A glutamate stands out on one helical face of the ribonuclease VapC, its charged side chain bordering a patch rich in leucine and alanine. This face is the target site for a 122-residue nanobody. All structures and binding effects described here come from computation, and none is measured.

Target sequence: MIAVDTNVLVRYLTNDDVEQARKAMTVLAGPDVILLPHTVLLELEWVLRAAYDLPPETIHRSLLQVLGLANVQIEKADDVAKALSWYESGMDFADALHLALATGVDRLLTFDQRFVKAAKAQGLPVQHIPIPSD

Starting nanobody: EVQLVESGGGLVQPGGSLRLSCAASGFHFGFSSMSWVRQAPGKGLEWIGRIKYVHSTTYNPSLKSLVTISRDNSKNTLYLQMNSLRAEDTATYYCARYRYSSPGPLEDLDIWGQGTTVTVSS

Predicted structure:
């Protein structure tokens, strides 16, 4: 079992360096099981959005392409799938992933009104922190 | 290698029921959206429905009451349940994988099985 960093996945997805993309593909198609940490998945979305200016629809397809590889494993795959569905519906990916991985909680508290609105549209238990009394 | 293998086809009497299976390998089935498509002899492809990676389904409106698509991610298997079968349901049935998460009915199907044949006859 091995892991790869975010840049290996970026080369595989974007093919912006042909030699490094071929090497990335060889590793990803190789015999080893590849553990994909949630933090790498999160960073991948951010890099594709911020550095490559990709639209959410394209990023969503790219994340599923990586997760769909035969030898790629991720913990809590069903919860990650929920996050990807919420992201597809317009939720920020970090918000979606944090909420999906917060299993067993009654609610998630935040200062982010956009997160609260997006979660409410999906019927999900996200609340704005109330103002303290003291 | 990415493969899809359909099974469960055969001869069935009118009014009968049949469940088709599609075994998937060579990719992570749990993050893939899948489709069933059929082709009657001498006819074009007819889209039956789609199931997303989160189990949400969309059906061809003309078939919606007759079919149910389901998946078992632990077995890497896609299912098609067909009920009240008629002669016009005689076709080769294919499972296929979507390249993209939210494509149109027949758009962006990139991997196809070889098909399983269903014959509805007395």
């Amino acid at each position: 079992m091995i892991a790869v960093d975010t840049n290996v996945l970026v080369r595989y997805l974007t093919n912006d360096d042909v030699e490094q993309a071929r090497k990335a593909m060889t590793v990803l198609a190789g015999p080893d099981v590849i553990l994909l940490p949630h933090t790498v998945l999160l960073e991948l979305e951010w890099v594709l959005r911020a550095a490559y200016d990709l639209p959410p629809e394209t990023i969503h397809r790219s994340l599923l392409q990586v997760l769909g590889l035969a030898n790629v494993q991720i913990e809590k795959a069903d919860d990650v799938a929920k996050a990807l569905s919420w992201y597809e519906s317009g939720m920020d990916f970090a918000d979606a992933l944090h909420l999906a991985l917060a299993t067993g909680v009654d609610r998630l508290l935040t200062f982010d009104q956009r997160f609260v609105k997006a979660a409410k549209a999906q019927g999900l238990p996200v609340q704005h922190i109330p103002i303290p009394s003291d | 290698e990415v493969q899809l293998v359909e099974s469960g086809g055969g001869l069935v009497q009118p009014g009968g029921s049949l469940r088709l299976s599609c075994a998937a390998s060579g990719f992570h089935f749990g993050f893939s959206s899948m489709s069933w498509v059929r082709q009657a002899p001498g006819k074009g492809l007819e889209w039956i429905g789609r199931i997303k990676y989160v189990h949400s389904t969309t059906y061809n409106p003309s078939l919606k009451s007759l079919v149910t698509i389901s998946r078992d991610n632990s077995k890497n298997t896609l299912y098609l349940q067909m009920n009240s079968l008629r002669a016009e349901d005689t076709a080769t049935y294919y499972c296929a994988r979507y390249r993209y998460s939210s494509p149109g009915p027949l758009e962006d199907l990139d991997i196809w099985g070889q098909g399983t044949t269903v014959t509805v006859s007395s």

Numbering runs sequentially along each chain and follows no antibody scheme. At the start, the glutamate, target E88, forms a salt bridge with binder K52 and hydrogen bonds with binder Y53 and S102. Every mutation is in the binder, and each design is built on and compared with the reference, the best design so far.

With F31V, the binder likely ranks below the reference in predicted binding. F31, in CDR1, lies against target L64, L67, I74, A77, V80, A81 and L84. The valine variant has no reliable pose, so its contacts are unknown, but a short, branched side chain presumably cannot span this hydrophobic patch.

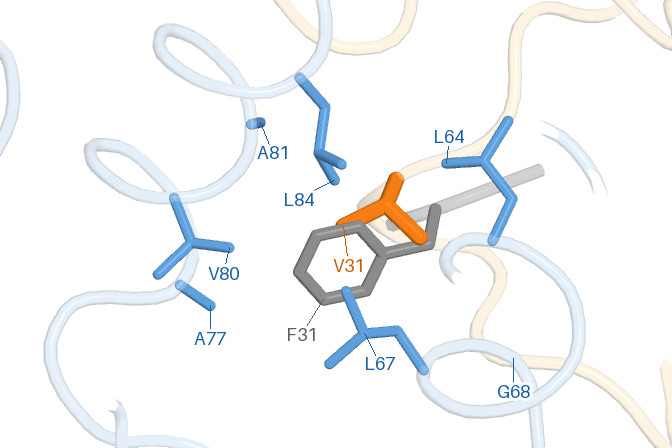
F31V, with the old side chain in gray, the new one in orange, and target L64, L67, G68, A77, V80, A81 and L84 in blue. Throughout, dashed lines are the polar contacts of just the one model drawn; only those that persist from model to model count as bonds in the text.

With F31L, the binder may well bind less avidly, according to the prediction. Leucine is longer than valine and also nonpolar, yet this variant cannot be placed with confidence either. Hydrophobicity alone seems insufficient, and the patch probably suits the breadth and flat shape of the ring. F31 stays.

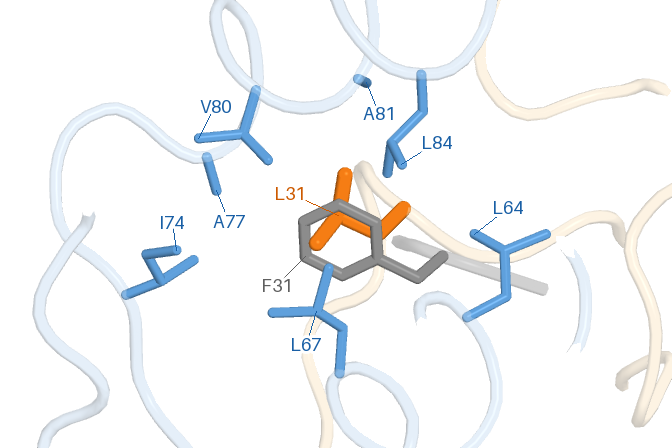
F31L among target L64, L67, I74, A77, V80, A81 and L84.

Judged against the reference, the Y100F variant's predicted hold on the target is neither firmer nor looser. In CDR3, Y100 rests against target R61, while phenylalanine also reaches target L64 and Q65. The hydroxyl appears dispensable, and the wider contact brings no clear benefit, so tyrosine remains.

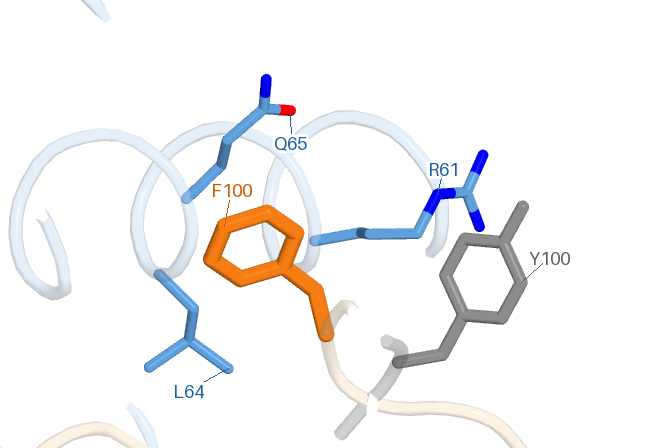
Y100F beside target R61, L64 and Q65.

The F27S variant shows reduced binding in the computation. F27, in CDR1, only grazes target G68 and A70, and the serine variant's placement is uncertain. Direct contacts explain little here. The ring may support the shape of the loop that presents F31, a job a small polar residue would do poorly.

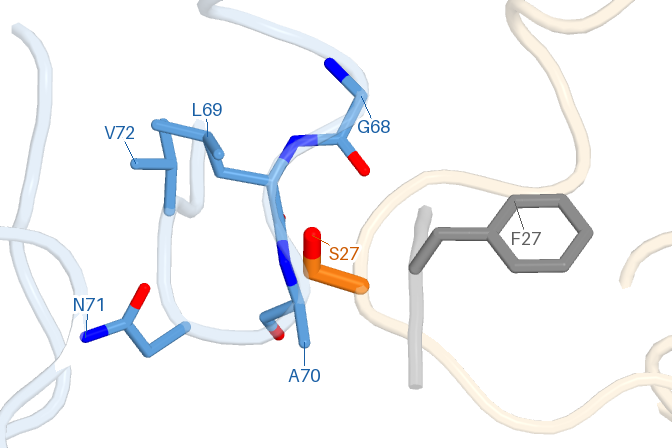
F27S, laid onto the earlier design's pose, with target G68, L69, A70, N71 and V72.

On assessment of G30R, the binder outperforms the reference in predicted binding. G30, in CDR1, has no lasting contact with the target, whereas arginine lies against target D78 and forms a salt bridge with it. Binder H28 also gains hydrogen bonds to the backbone of target L67 and V72. Pairing a long, positive side chain with this acid plausibly helps seat the whole loop. G30R is carried forward.

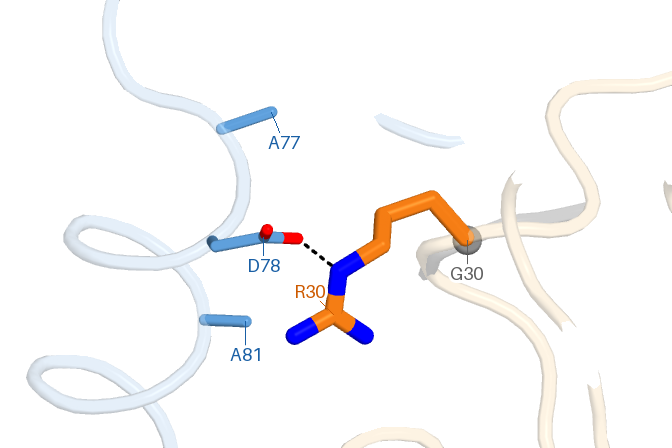
G30R with target A77, D78 and A81.

Probably, Y100R leaves the binder binding less tightly, as modelled. The tyrosine's contact is target R61, so arginine could bring two positive charges together, though there is no dependable pose to confirm it. An uncharged aromatic ring, whether tyrosine or phenylalanine, seems the more suitable neighbour.

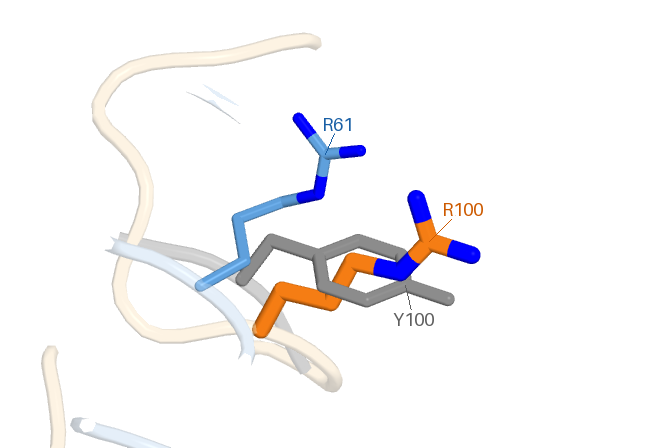
Y100R next to target R61.

With G26R, the binder likely ranks alongside the reference in computed binding. At this CDR1 position, glycine and arginine alike only brush target A70. The added charge finds no acidic partner on the target, which may be why it does not repeat the gain at position 30. G26 is retained.

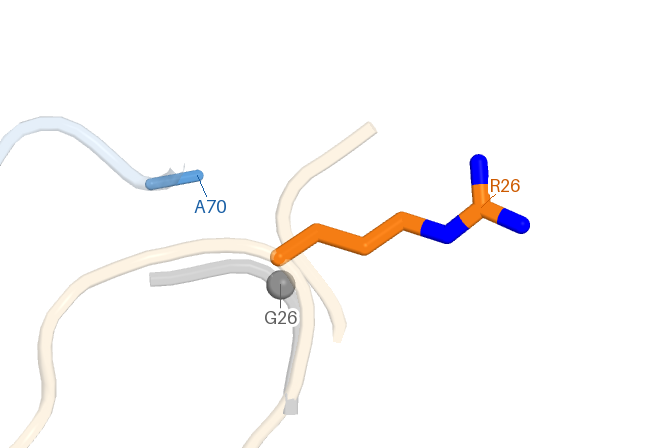
G26R near target A70.

With R30H, the modelled binder may well bind less avidly. The mutation removes the arginine that pairs with target D78, and where the histidine sits is unresolved. Being shorter and mostly uncharged at neutral pH, histidine is probably a poor substitute in that salt bridge. R30 stays.

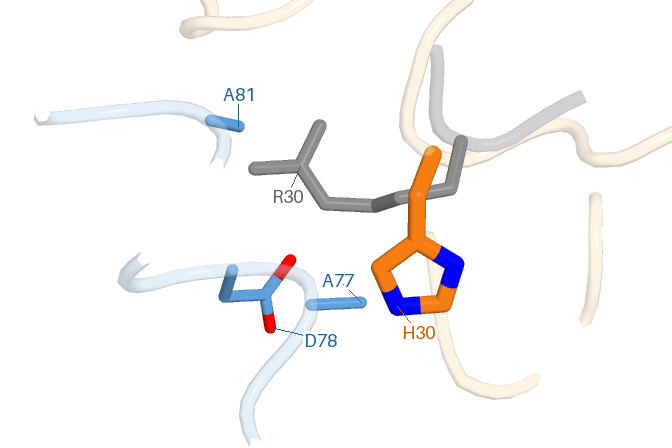
R30H alongside target A77, D78 and A81.

Set against the reference, the S102D variant's computed hold is about the same. S102, in CDR3, hydrogen-bonds to target E88, and aspartate replaces that bond with a negative charge close to the glutamate. Such a change would ordinarily carry a cost, so the contacts do not explain the result. The reference keeps serine.

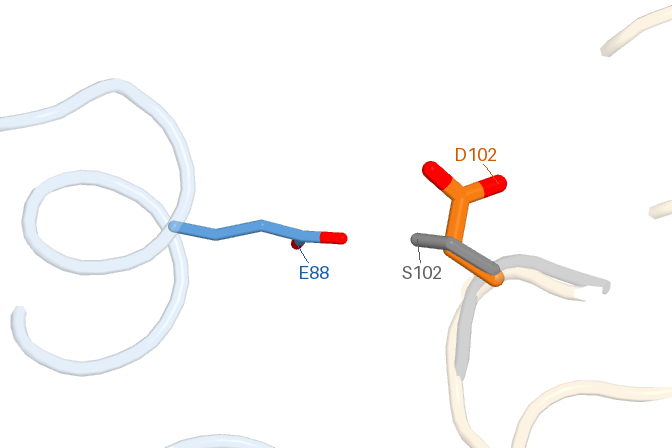
S102D beside target E88.

The S101G variant shows improved predicted binding. S101, in CDR3, hydrogen-bonds to target H60 in the starting design, but in the current reference it only skims target H60, L64 and E88. Glycine makes similarly faint contact with target R61 and L64. The clearer change is next door, where binder Y100 leaves target R61 and settles against L64 and Q65. Glycine allows backbone angles that other residues disfavor, and may let the loop lie more comfortably along the helix. S101G joins G30R in the reference.

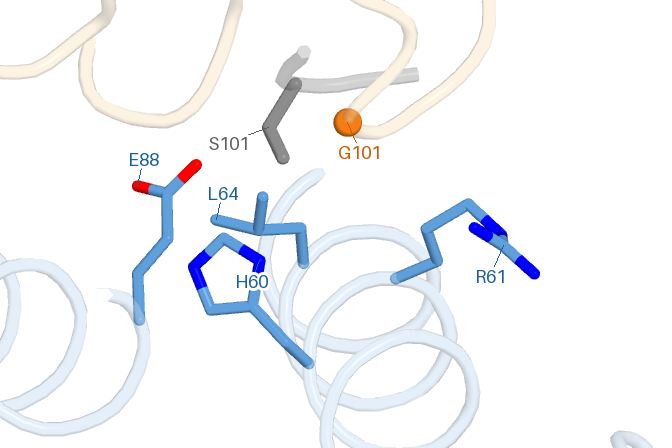
S101G with target H60, R61, L64 and E88.

Assessed with V54S, the binder is predicted to perform like the reference. V54, in CDR2, sits against target A81 and S85, while serine keeps only a glancing contact with S85. That nonpolar contact apparently contributes little, unlike the one F31 makes nearby. The reference is unchanged.

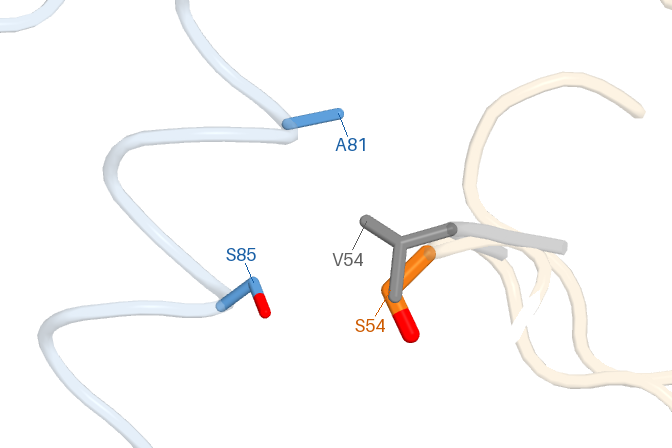
V54S near target A81 and S85.

Y53A probably leaves the binder binding far less tightly, by the prediction. Y53, in CDR2, lies against target H60, L64, A81, L84 and S85. It also hydrogen-bonds to H60 and E88 and to the backbone of L84 and S85. No trustworthy pose emerges for the alanine variant. Tyrosine seems well matched to this boundary between nonpolar and polar surface, offering a ring to one and a hydroxyl to the other. Alanine removes both, so their shares of the loss cannot be separated.

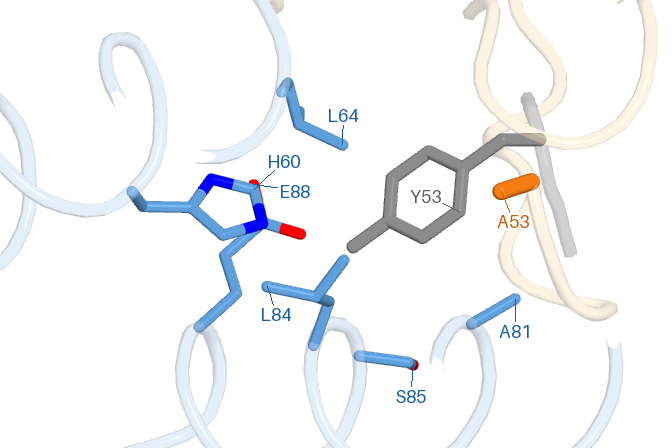
Y53A among target H60, L64, A81, L84, S85 and E88.

With G26A and H28V together, the binder likely ranks below the reference in modelled binding. Both lie in CDR1, where position 26 remains at the fringe of target A70. H28 rests on target G68, shares a backbone-to-backbone hydrogen bond with it, and bonds to the backbone of target L67 and V72. Valine touches G68 and A70 but keeps none of these bonds. Their loss is the likelier cause, given that position 26 tolerates arginine, although neither mutation is tested alone. Both are set aside.

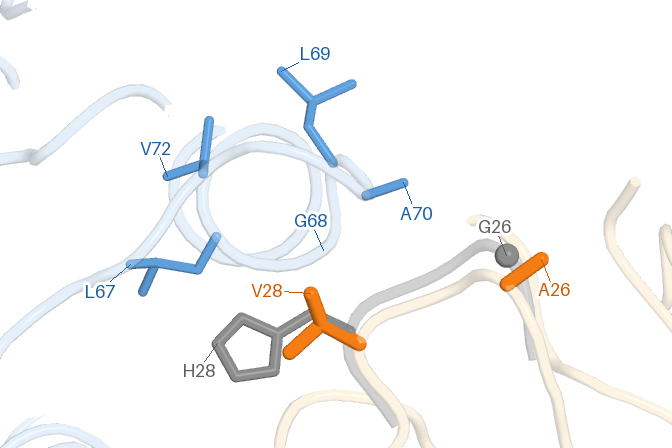
H28V and G26A with target L67, G68, L69, A70 and V72.

With F31N, the binder may well bind far less avidly, the computation suggests. The ring that covers the target's hydrophobic patch gives way to a small amide, and the variant cannot be reliably positioned. The drop is larger than for valine or leucine. This fits a double penalty of losing the ring's shape and presenting a polar group to side chains that cannot hydrogen-bond with it.

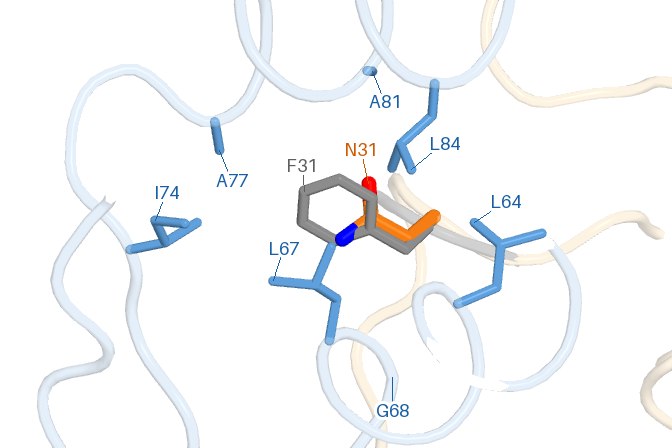
F31N, overlaid on the earlier design's pose, with target L64, L67, G68, I74, A77, A81 and L84.

Judged against the reference, the P105G variant's predicted hold is firmer. Neither proline nor glycine at this CDR3 position makes a persistent contact with the target, so the contacts offer no explanation. Releasing proline's backbone constraint may help the loop adopt a favorable shape. P105G is carried forward.

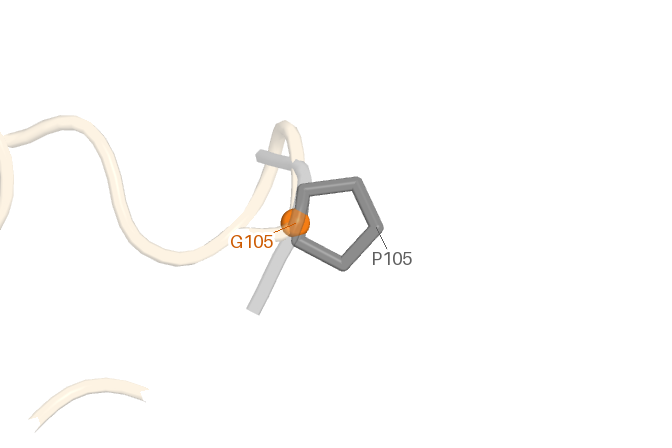
P105G, with no target residue close enough to be drawn.

The variant combining S32A and V54S shows improved binding in the prediction. Position 32, in CDR1, has no stable target contact before or after, and position 54 again trades its packing against target A81 and S85 for a light touch on S85. Binder H28 gains a hydrogen bond to the backbone of target L69 and loses those to L67 and G68, while binder Y100 moves off target L64 and onto G68. V54S alone is neutral on an earlier reference, which hints at an indirect effect of S32A or of the combination, but no design isolates S32A. Both mutations are kept.

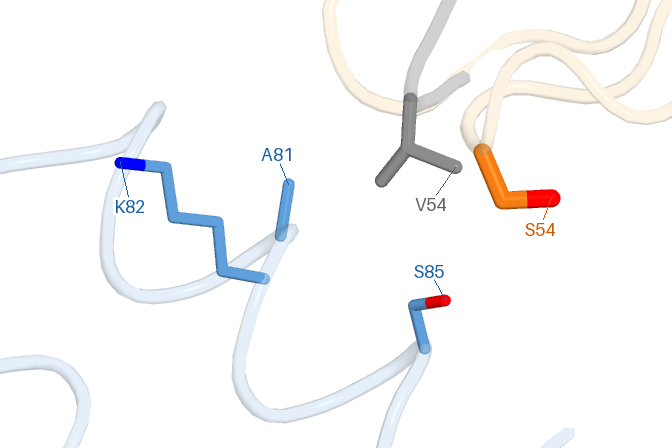
V54S with target A81, K82 and S85.

This design is the best overall, carrying G30R, S32A, V54S, S101G and P105G. It ranks far above the start in predicted binding, and its interface is modelled with confidence.

Final nanobody: EVQLVESGGGLVQPGGSLRLSCAASGFHFRFASMSWVRQAPGKGLEWIGRIKYSHSTTYNPSLKSLVTISRDNSKNTLYLQMNSLRAEDTATYYCARYRYGSPGGLEDLDIWGQGTTVTVSS

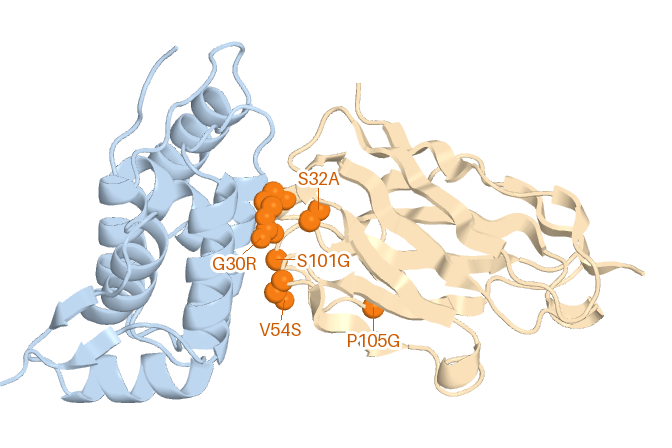
The whole final complex, with the target in pale blue, the binder in pale orange, and side chains that differ from the start as orange spheres.

Against this face of VapC, the predictions favor a binder anchored by two aromatic residues. Phenylalanine at 31 covers the hydrophobic patch around target L64, L67, I74 and L84, and tyrosine at 53 combines packing with hydrogen bonds to target H60 and E88. Around them, the favored design has arginine at 30 paired with target D78 and histidine at 28 bonded to the backbone of the target loop. Binder K52 keeps its salt bridge to target E88, though no mutation tests its worth. In CDR3, the predictions favor an uncharged aromatic at 100 and glycine at 101 and 105, perhaps for backbone freedom. Alanine at 32 with serine at 54 is favored as a pair, while positions 26 and 102 tolerate the single mutations tried.

The predictions disfavor smaller side chains at 31, especially a polar one, and the removal of the ring at 53 or 27. They also argue against histidine at 30, against arginine at 100 near target R61, and probably against a side chain at 28 that cannot form hydrogen bonds.